Editing an antibody Fv against a DUF1330 protein

The binder covered a mostly helical surface of a DUF1330 domain-containing protein from Vibrio aestuarianus, along with a short loop and parts of the neighbouring strands. All structures here were computed, and every verdict on binding is a prediction drawn from a modelled interface, not a measurement.

Target sequence: MYEFLVGLEVSNDEVYSDYRSAMKPILKSFGGSFGFDFVVSEVLLSEVDDPINRVFTIRFPSQTAAEAFFSDSEYLKIKAQYFDASVSHTTIISSYEKAT

Starting binder: VH: DVQLQESGPSLVKPSQTLSLTCSVTGDVDLSDIWSWIRKFPGNRLEYMGYVYGRDRTRYNPSLKSRISITRDTSKNQYYLDLNSVTTEDTATYYCANNPPEYWGQGTLVTVSA VL: DIVLTQSPATLSVTPGNSVSLSCRASQSVSDLLHWYQQKSHESPRLLIKFATTRESGIPSRFSGSGSGTDFTLSINSVETEDFGMYFCQQRKSNLSTFGGGTKLEIK

Backbone model:
Amino acid sequence: MYEFLVGLEVSNDEVYSDYRSAMKPILKSFGGSFGFDFVVSEVLLSEVDDPINRVFTIRFPSQTAAEAFFSDSEYLKIKAQYFDASVSHTTIISSYEKAT
Amino acid sequence: DVQLQESGPSLVKPSQTLSLTCSVTGDVDLSDIWSWIRKFPGNRLEYMGYVYGRDRTRYNPSLKSRISITRDTSKNQYYLDLNSVTTEDTATYYCANNPPEYWGQGTLVTVSA
Amino acid sequence: DIVLTQSPATLSVTPGNSVSLSCRASQSVSDLLHWYQQKSHESPRLLIKFATTRESGIPSRFSGSGSGTDFTLSINSVETEDFGMYFCQQRKSNLSTFGGGTKLEIK
Repeated sequence: MYEFLVGLEVSNDEVYSDYRSAMKPILKSFGGSFGFDFVVSEVLLSEVDDPINRVFTIRFPSQTAAEAFFSDSEYLKIKAQYFDASVSHTTIISSYEKAT
Repeated sequence: DVQLQESGPSLVKPSQTLSLTCSVTGDVDLSDIWSWIRKFPGNRLEYMGYVYGRDRTRYNPSLKSRISITRDTSKNQYYLDLNSVTTEDTATYYCANNPPEYWGQGTLVTVSA
Repeated sequence: DIVLTQSPATLSVTPGNSVSLSCRASQSVSDLLHWYQQKSHESPRLLIKFATTRESGIPSRFSGSGSGTDFTLSINSVETEDFGMYFCQQRKSNLSTFGGGTKLEIK
């Protein structure tokens, strides 16, 4: 499996929740899923200046599947309508191969 | 889906606390947002606030010190408490998800002496 | 606070005719505006998302337009099932708000 550890600055809870609901069926169709999902109470140390208030893992069967998902035309419509309106910063903390 | 149902008193006296319960059935998790919305007799809708996670809330500023929205995850229940009610709080109260796609049937609460 | 002003408050129409309902925001909400329908004795129903995107299962006679501060819901060839209340909702602010509503009734 290929996994991303992602930090976000979510600026609008309602619209971000809409994003998750709209994107999940598409994510599943590429074999993807979420692993962990945290609301961050306090950042004590960070390598980046951008704020982070949400941290999650998102995983795929392969890096090729992830690339296909993130370039999918239906996903990109959902991202433009929901994600871009509700997330002010995205930090890819890490990406890696993960044992199943 | 999800099914929502409001319950609580239909009549409350002025100055008392209005307390309502939303019972939810279906697939839910802590990341879901659960809202309270009310409709006044003149058909105006007011988004009262929401809860998600264990206790993360956001309230309409017009209700700020009077409103409390809480949850009991073991019962899949969400609660509205509105303190110090007046006759202007007479409305039909709905619970809903986010965006409001699933709504309860609504419960009319009358505030009257 | 973002105030949404809907006009007219009441709109009388003969079935088969077309209508437009207005929603104006006190400040820009971009395209973060939704439209709802509420028929008598029913809960509200989401019609249009993000000013222009029709929700799944909503008839094509419903369409939305506008951005920023001025938004319109159009209903081409109104049917008897369309009578009821229509609300706009902005989702720009961290607690969204509704407009005052437009009642669509039979002429």

H: and L: mark the binder's heavy and light chains, and target residues have no prefix. Numbering is sequential along each chain. Each design was built on, and compared with, the parent sequence, meaning the best one so far.

The first design combined H:Y50R and L:L32I, and the predicted result was a large loss in binding. In CDR-H2, H:Y50 had hydrogen-bonded to D13 and lain against D13 and E14, while L:L32 in CDR-L1 had touched A85. The variant could not be placed reliably on the target, and neither edit could be singled out.

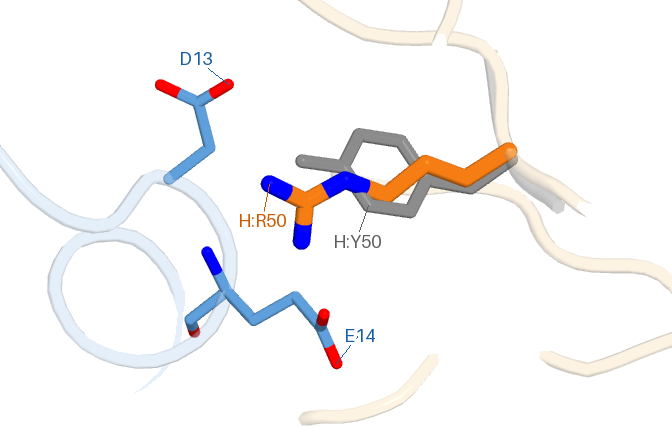
H:Y50R laid onto the parent's pose near D13 and E14, with the old side chain gray, the new one orange and target residues blue. The close-ups each come from a single predicted structure, whose polar contacts are dashed; a bond that most other predictions lack is treated as absent in the text.

Carrying L:R91M, the binder was predicted to be severely impaired. This CDR-L3 arginine had formed salt bridges with E14 and D18, plus hydrogen bonds involving its own backbone with N12 and the backbone of E14. No dependable pose emerged with methionine, which is long but uncharged, suggesting that the acidic pair needed a positive partner.

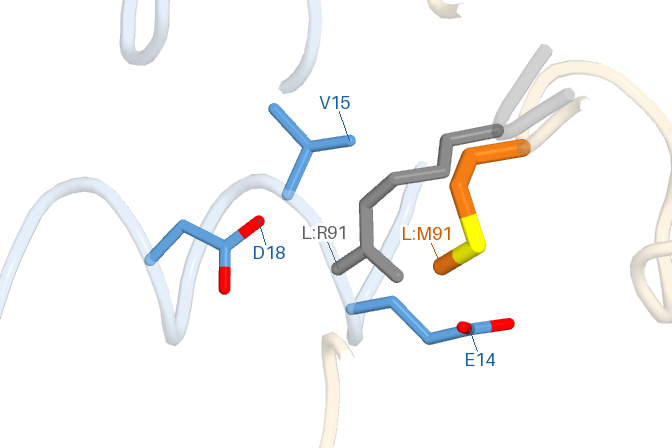
L:R91M laid onto the parent's pose near E14, V15 and D18.

L:S93Q made the binder engage the target no differently in the prediction. The CDR-L3 serine had only grazed N12 and E14, and glutamine found no lasting contact, so little was at stake.

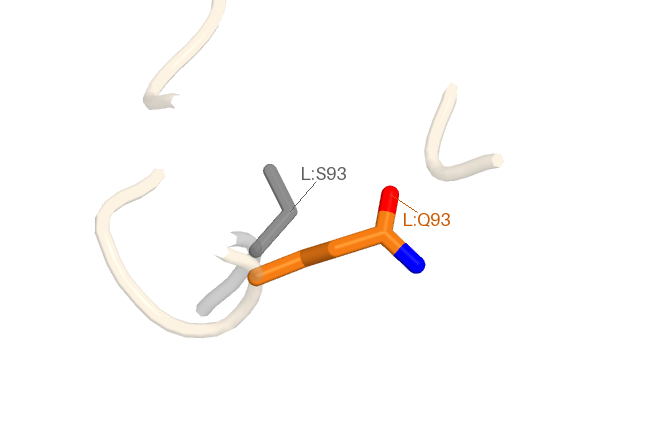
L:S93Q, with no target residue close enough to draw.

After H:Y50A and L:R91L, the binder was expected to bind far more loosely. Both side chains facing the acidic patch became hydrocarbons, and the model settled on no trustworthy pose. Losing the arginine alone had already been costly, so this said little about the tyrosine.

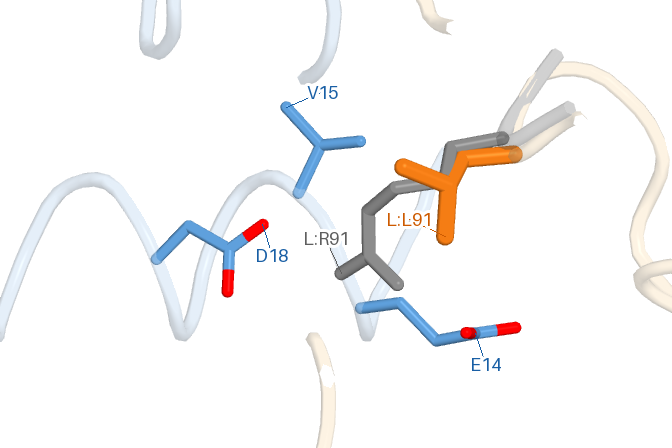
L:R91L laid onto the parent's pose near E14, V15 and D18.

With H:W34L engineered in, the binder became a tighter predicted partner. Neither tryptophan nor leucine at this CDR-H1 position touched the target consistently, so contacts did not explain the gain. This design became the parent sequence.

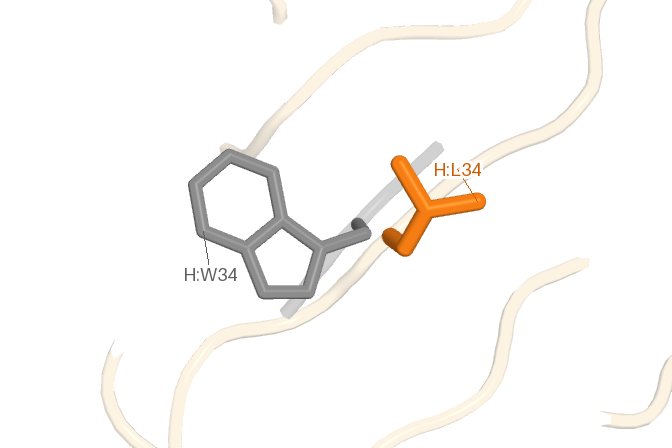
H:W34L, with no target residue close enough to draw.

In a word, the prediction for H:S31D was neutral. The CDR-H1 serine had brushed S17 and R54. Aspartate formed salt bridges with R20, K24 and R54, and H:R58 gained one with D13. However, the new carboxylate also sat near D37, where repulsion may have offset the attraction. The edit was set aside.

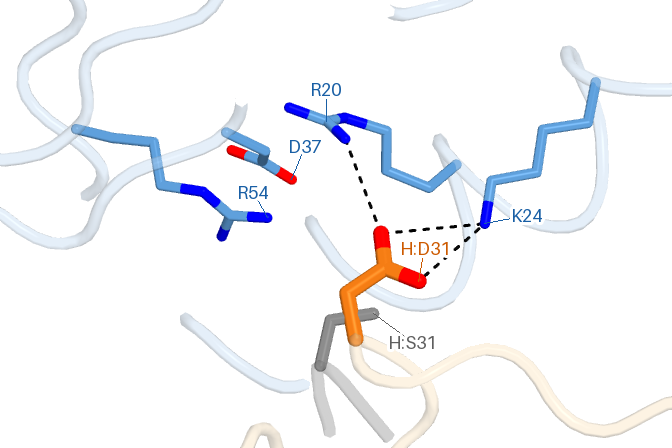
H:S31D with target R20, K24, D37 and R54.

For H:S31N with H:N98R, predicted binding was level with the parent sequence. H:N31 hydrogen-bonded to D37 and R54, and through its backbone to S17. In CDR-H3, H:N98 had bonded to D18 and the E14 backbone, whereas arginine reached S21 instead. Gains at one site may have balanced losses at the other.

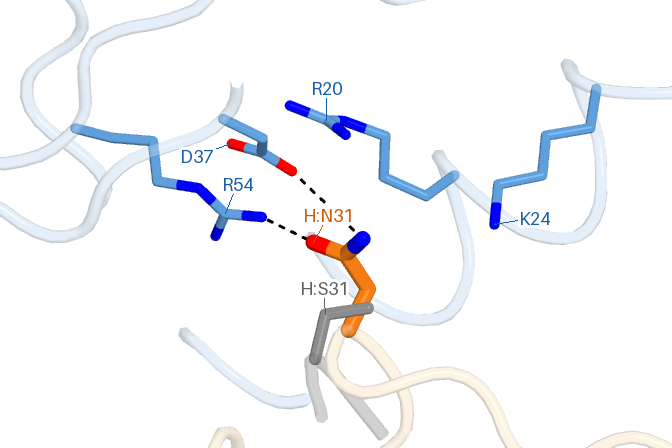
H:S31N with target R20, K24, D37 and R54.

Carrying H:Y52Q and L:F50Y, the binder was essentially unchanged in modelled binding. In CDR-H2, glutamine gave up the tyrosine's hydrogen bond and packing with D13 and only skimmed R54, while H:R56 gained a salt bridge to D13. In CDR-L2, L:F50 had rested on Q81 and Y82; tyrosine kept Y82 and added a hydrogen bond to D18. These new contacts may have compensated.

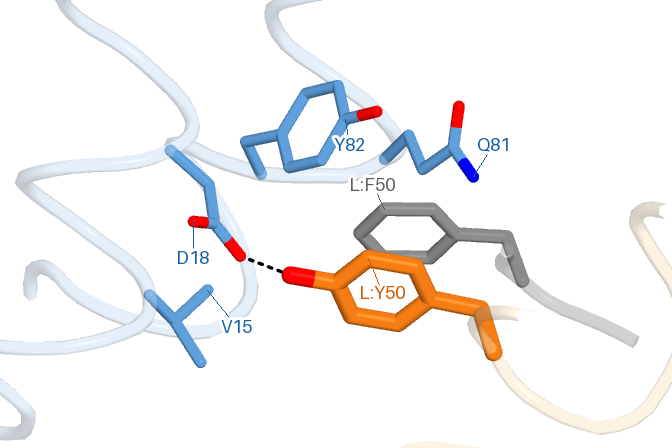
L:F50Y with target V15, D18, Q81 and Y82.

H:Y50E and L:R91Y together made predicted binding much worse. The binder adopted a different pose, with H:E50 holding no stable contact and L:Y91 lying against S29. Adding an acid while removing a base plausibly made it a poor match for D13, E14 and D18.

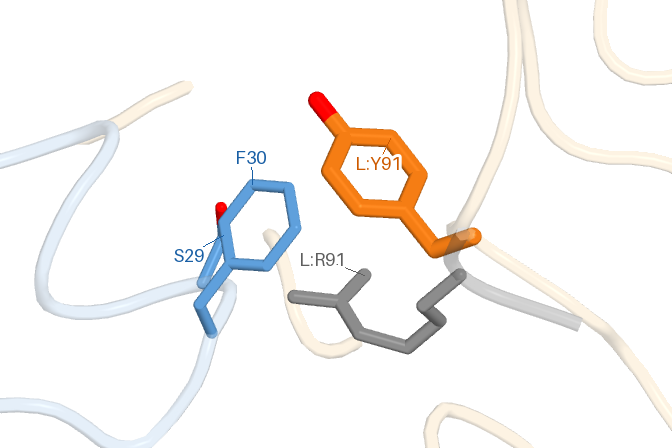
L:R91Y near target S29 and F30, with the old binder laid onto the new pose.

After H:Y52K, the model indicated looser binding. Lysine still lay against D13 and replaced the tyrosine's hydrogen bond with a salt bridge, but its charge came close to the target's R54. That repulsion probably outweighed the new pairing, a reminder to check every charge around a site.

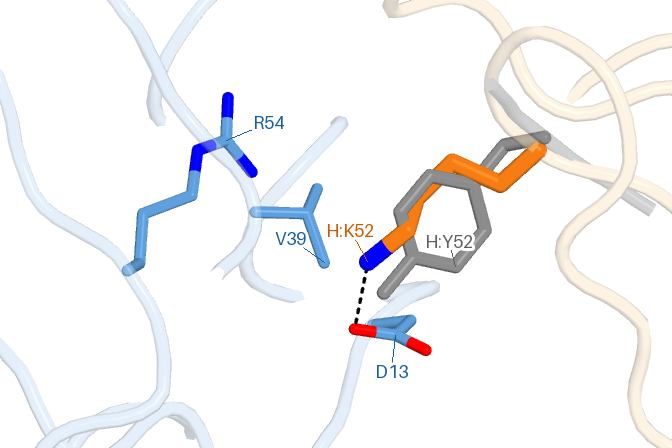
H:Y52K with target D13, V39 and R54.

With L:K92F introduced, the binder was expected to be an unchanged partner. This CDR-L3 position hydrogen-bonded to N12 through its backbone, which phenylalanine did just as lysine had.

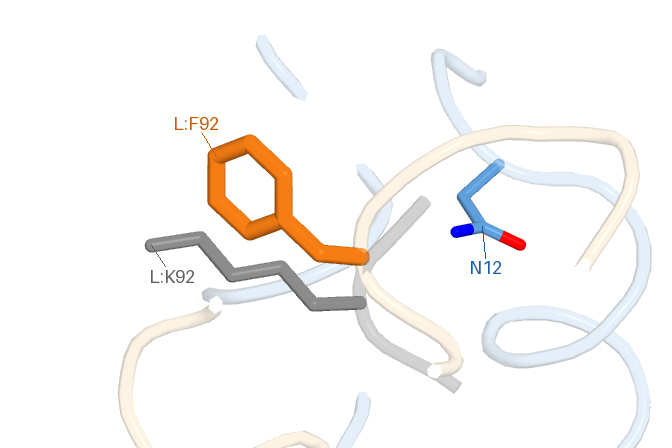
L:K92F with target N12.

The one-word prediction for H:R54Y with H:R56I was better. In CDR-H2, H:54 made no sustained contact before or after, while H:56 stayed against V39. Isoleucine may have suited that nonpolar neighbour, and shedding two positive charges may have helped, but the effects were not separated. Both edits entered the parent sequence.

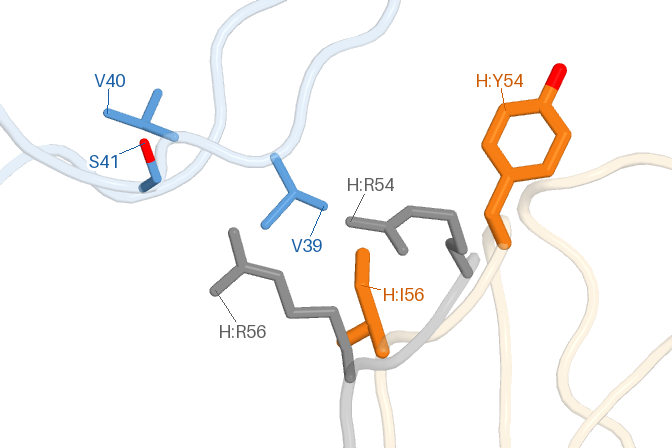
H:R56I and H:R54Y with target V39, V40 and S41.

For L:N94G, the computed result was parity with the parent sequence. The CDR-L3 asparagine had touched N12 and hydrogen-bonded to the D13 backbone, whereas glycine merely grazed E14. Those contacts apparently contributed little net benefit.

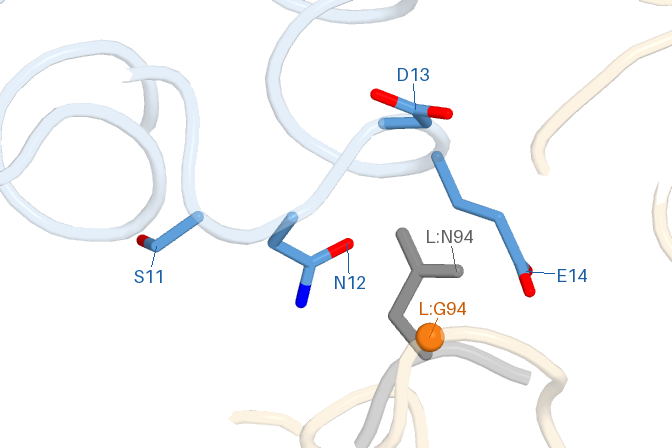
L:N94G with target S11, N12, D13 and E14.

Carrying H:Y52R, the binder was strongly impaired in predicted binding. Arginine lost the tyrosine's contacts with D13 and brought positive charge near the target's R54. H:I33 and H:Y50 also lost their packing on D13, as did L:N94 on N12. As with lysine, repulsion was a likely cause, here without a salt bridge to soften it.

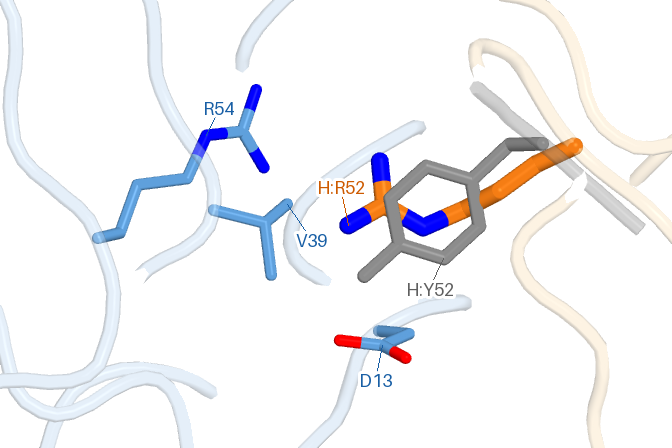
H:Y52R with target D13, V39 and R54.

H:Y52F with H:N98S made the binder a worse partner in the model. Phenylalanine lay against D13 and V39 but lacked the hydroxyl to bond with D13. Serine kept the hydrogen bond to D18 but lost both contacts with E14. A new bond from framework H:Y47 to E14 evidently did not compensate, and either edit could have been responsible.

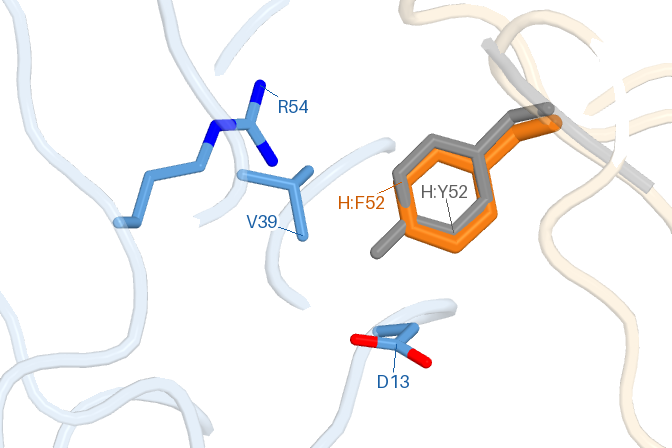
H:Y52F with target D13, V39 and R54.

After L:R91D and L:S93R, binding was expected to be far weaker, and no credible pose was found. Aspartate put a negative charge where arginine had paired with E14 and D18, which probably repelled them. An arginine at the peripheral L:93 did not rescue the design.

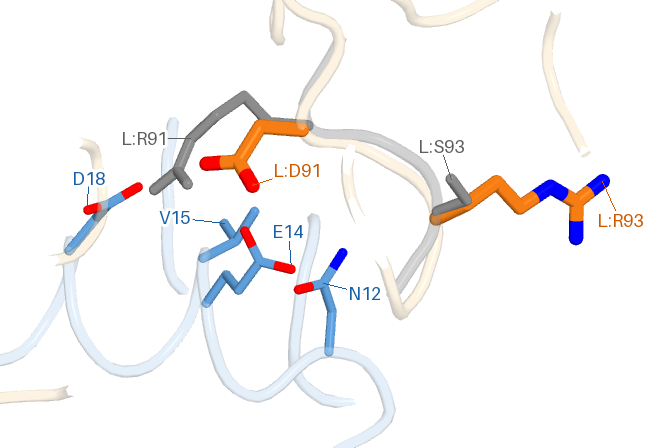
L:R91D and L:S93R laid onto the parent's pose near N12, E14, V15 and D18.

With H:S31D and L:F50L built in, the binder was predicted to hold the target more tightly. Aspartate replaced the serine's glancing contacts with salt bridges to K24 and R54, though still near D37. Leucine rested on Q81 and Y82 as phenylalanine had. H:S31D alone had been neutral in an earlier parent, so the gain could have come from leucine, the pairing or the changed background. Both edits were carried forward.

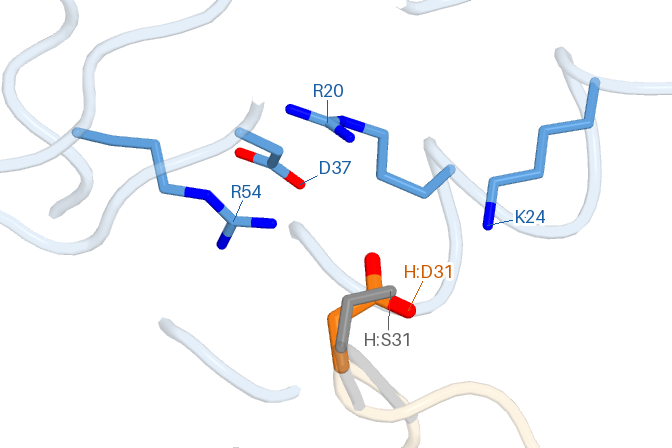
H:S31D with target R20, K24, D37 and R54.

Summed up in a word, L:N94S was predicted to be neutral. Serine kept the asparagine's hydrogen bond to E14 but dropped its contacts with N12 and the D13 backbone. As with glycine, a smaller residue was tolerated.

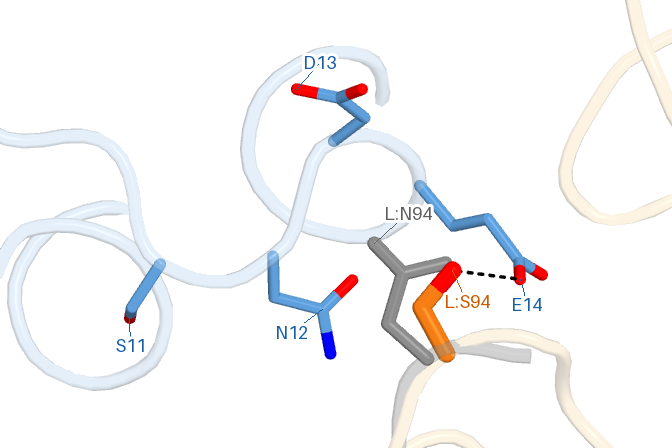
L:N94S with target S11, N12, D13 and E14.

The best design overall carried H:S31D, H:W34L, H:R54Y, H:R56I and L:F50L. Its interface was modelled with confidence, and its predicted binding was far better than that of the starting binder.

Final binder: VH: DVQLQESGPSLVKPSQTLSLTCSVTGDVDLDDILSWIRKFPGNRLEYMGYVYGYDITRYNPSLKSRISITRDTSKNQYYLDLNSVTTEDTATYYCANNPPEYWGQGTLVTVSA VL: DIVLTQSPATLSVTPGNSVSLSCRASQSVSDLLHWYQQKSHESPRLLIKLATTRESGIPSRFSGSGSGTDFTLSINSVETEDFGMYFCQQRKSNLSTFGGGTKLEIK

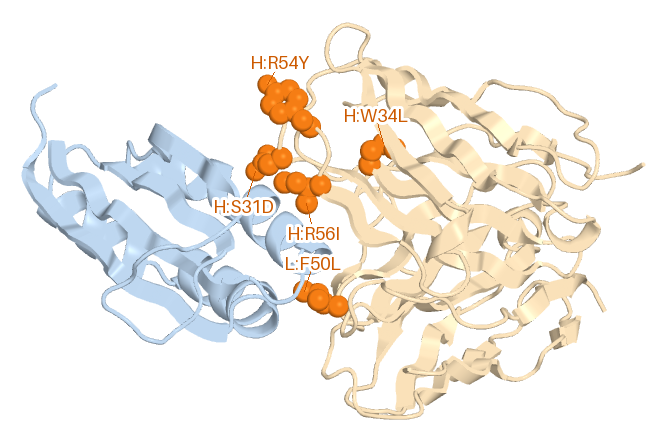
The whole final complex, with the target pale blue, the binder pale orange and side chains that differ from the start as orange spheres.

The predictions favored a binder centred on the acidic D13, E14 and D18. The clearest preference was arginine at L:91, pairing with E14 and D18; every design that replaced it fared far worse. Around it, the best design kept H:Y50 and H:Y52 bonding to D13, H:N98 and L:S96 bonding to E14, and H:I33 and H:Y47 supplying packing. Of these, H:Y50 and H:N98 were changed only alongside other edits, so their individual importance remained uncertain.

At the edges, the favored design placed the acidic H:D29 and H:D31 by K24, with H:D31 also reaching R54, and aliphatic side chains at H:56 against V39 and L:50 against Q81 and Y82. Leucine was preferred to tryptophan at H:34, while L:92 to L:94 tolerated the single edits tried. The predictions argued against removing or reversing the charge at L:91, and against lysine or arginine at H:52, where reaching for D13 also meant approaching the target's R54.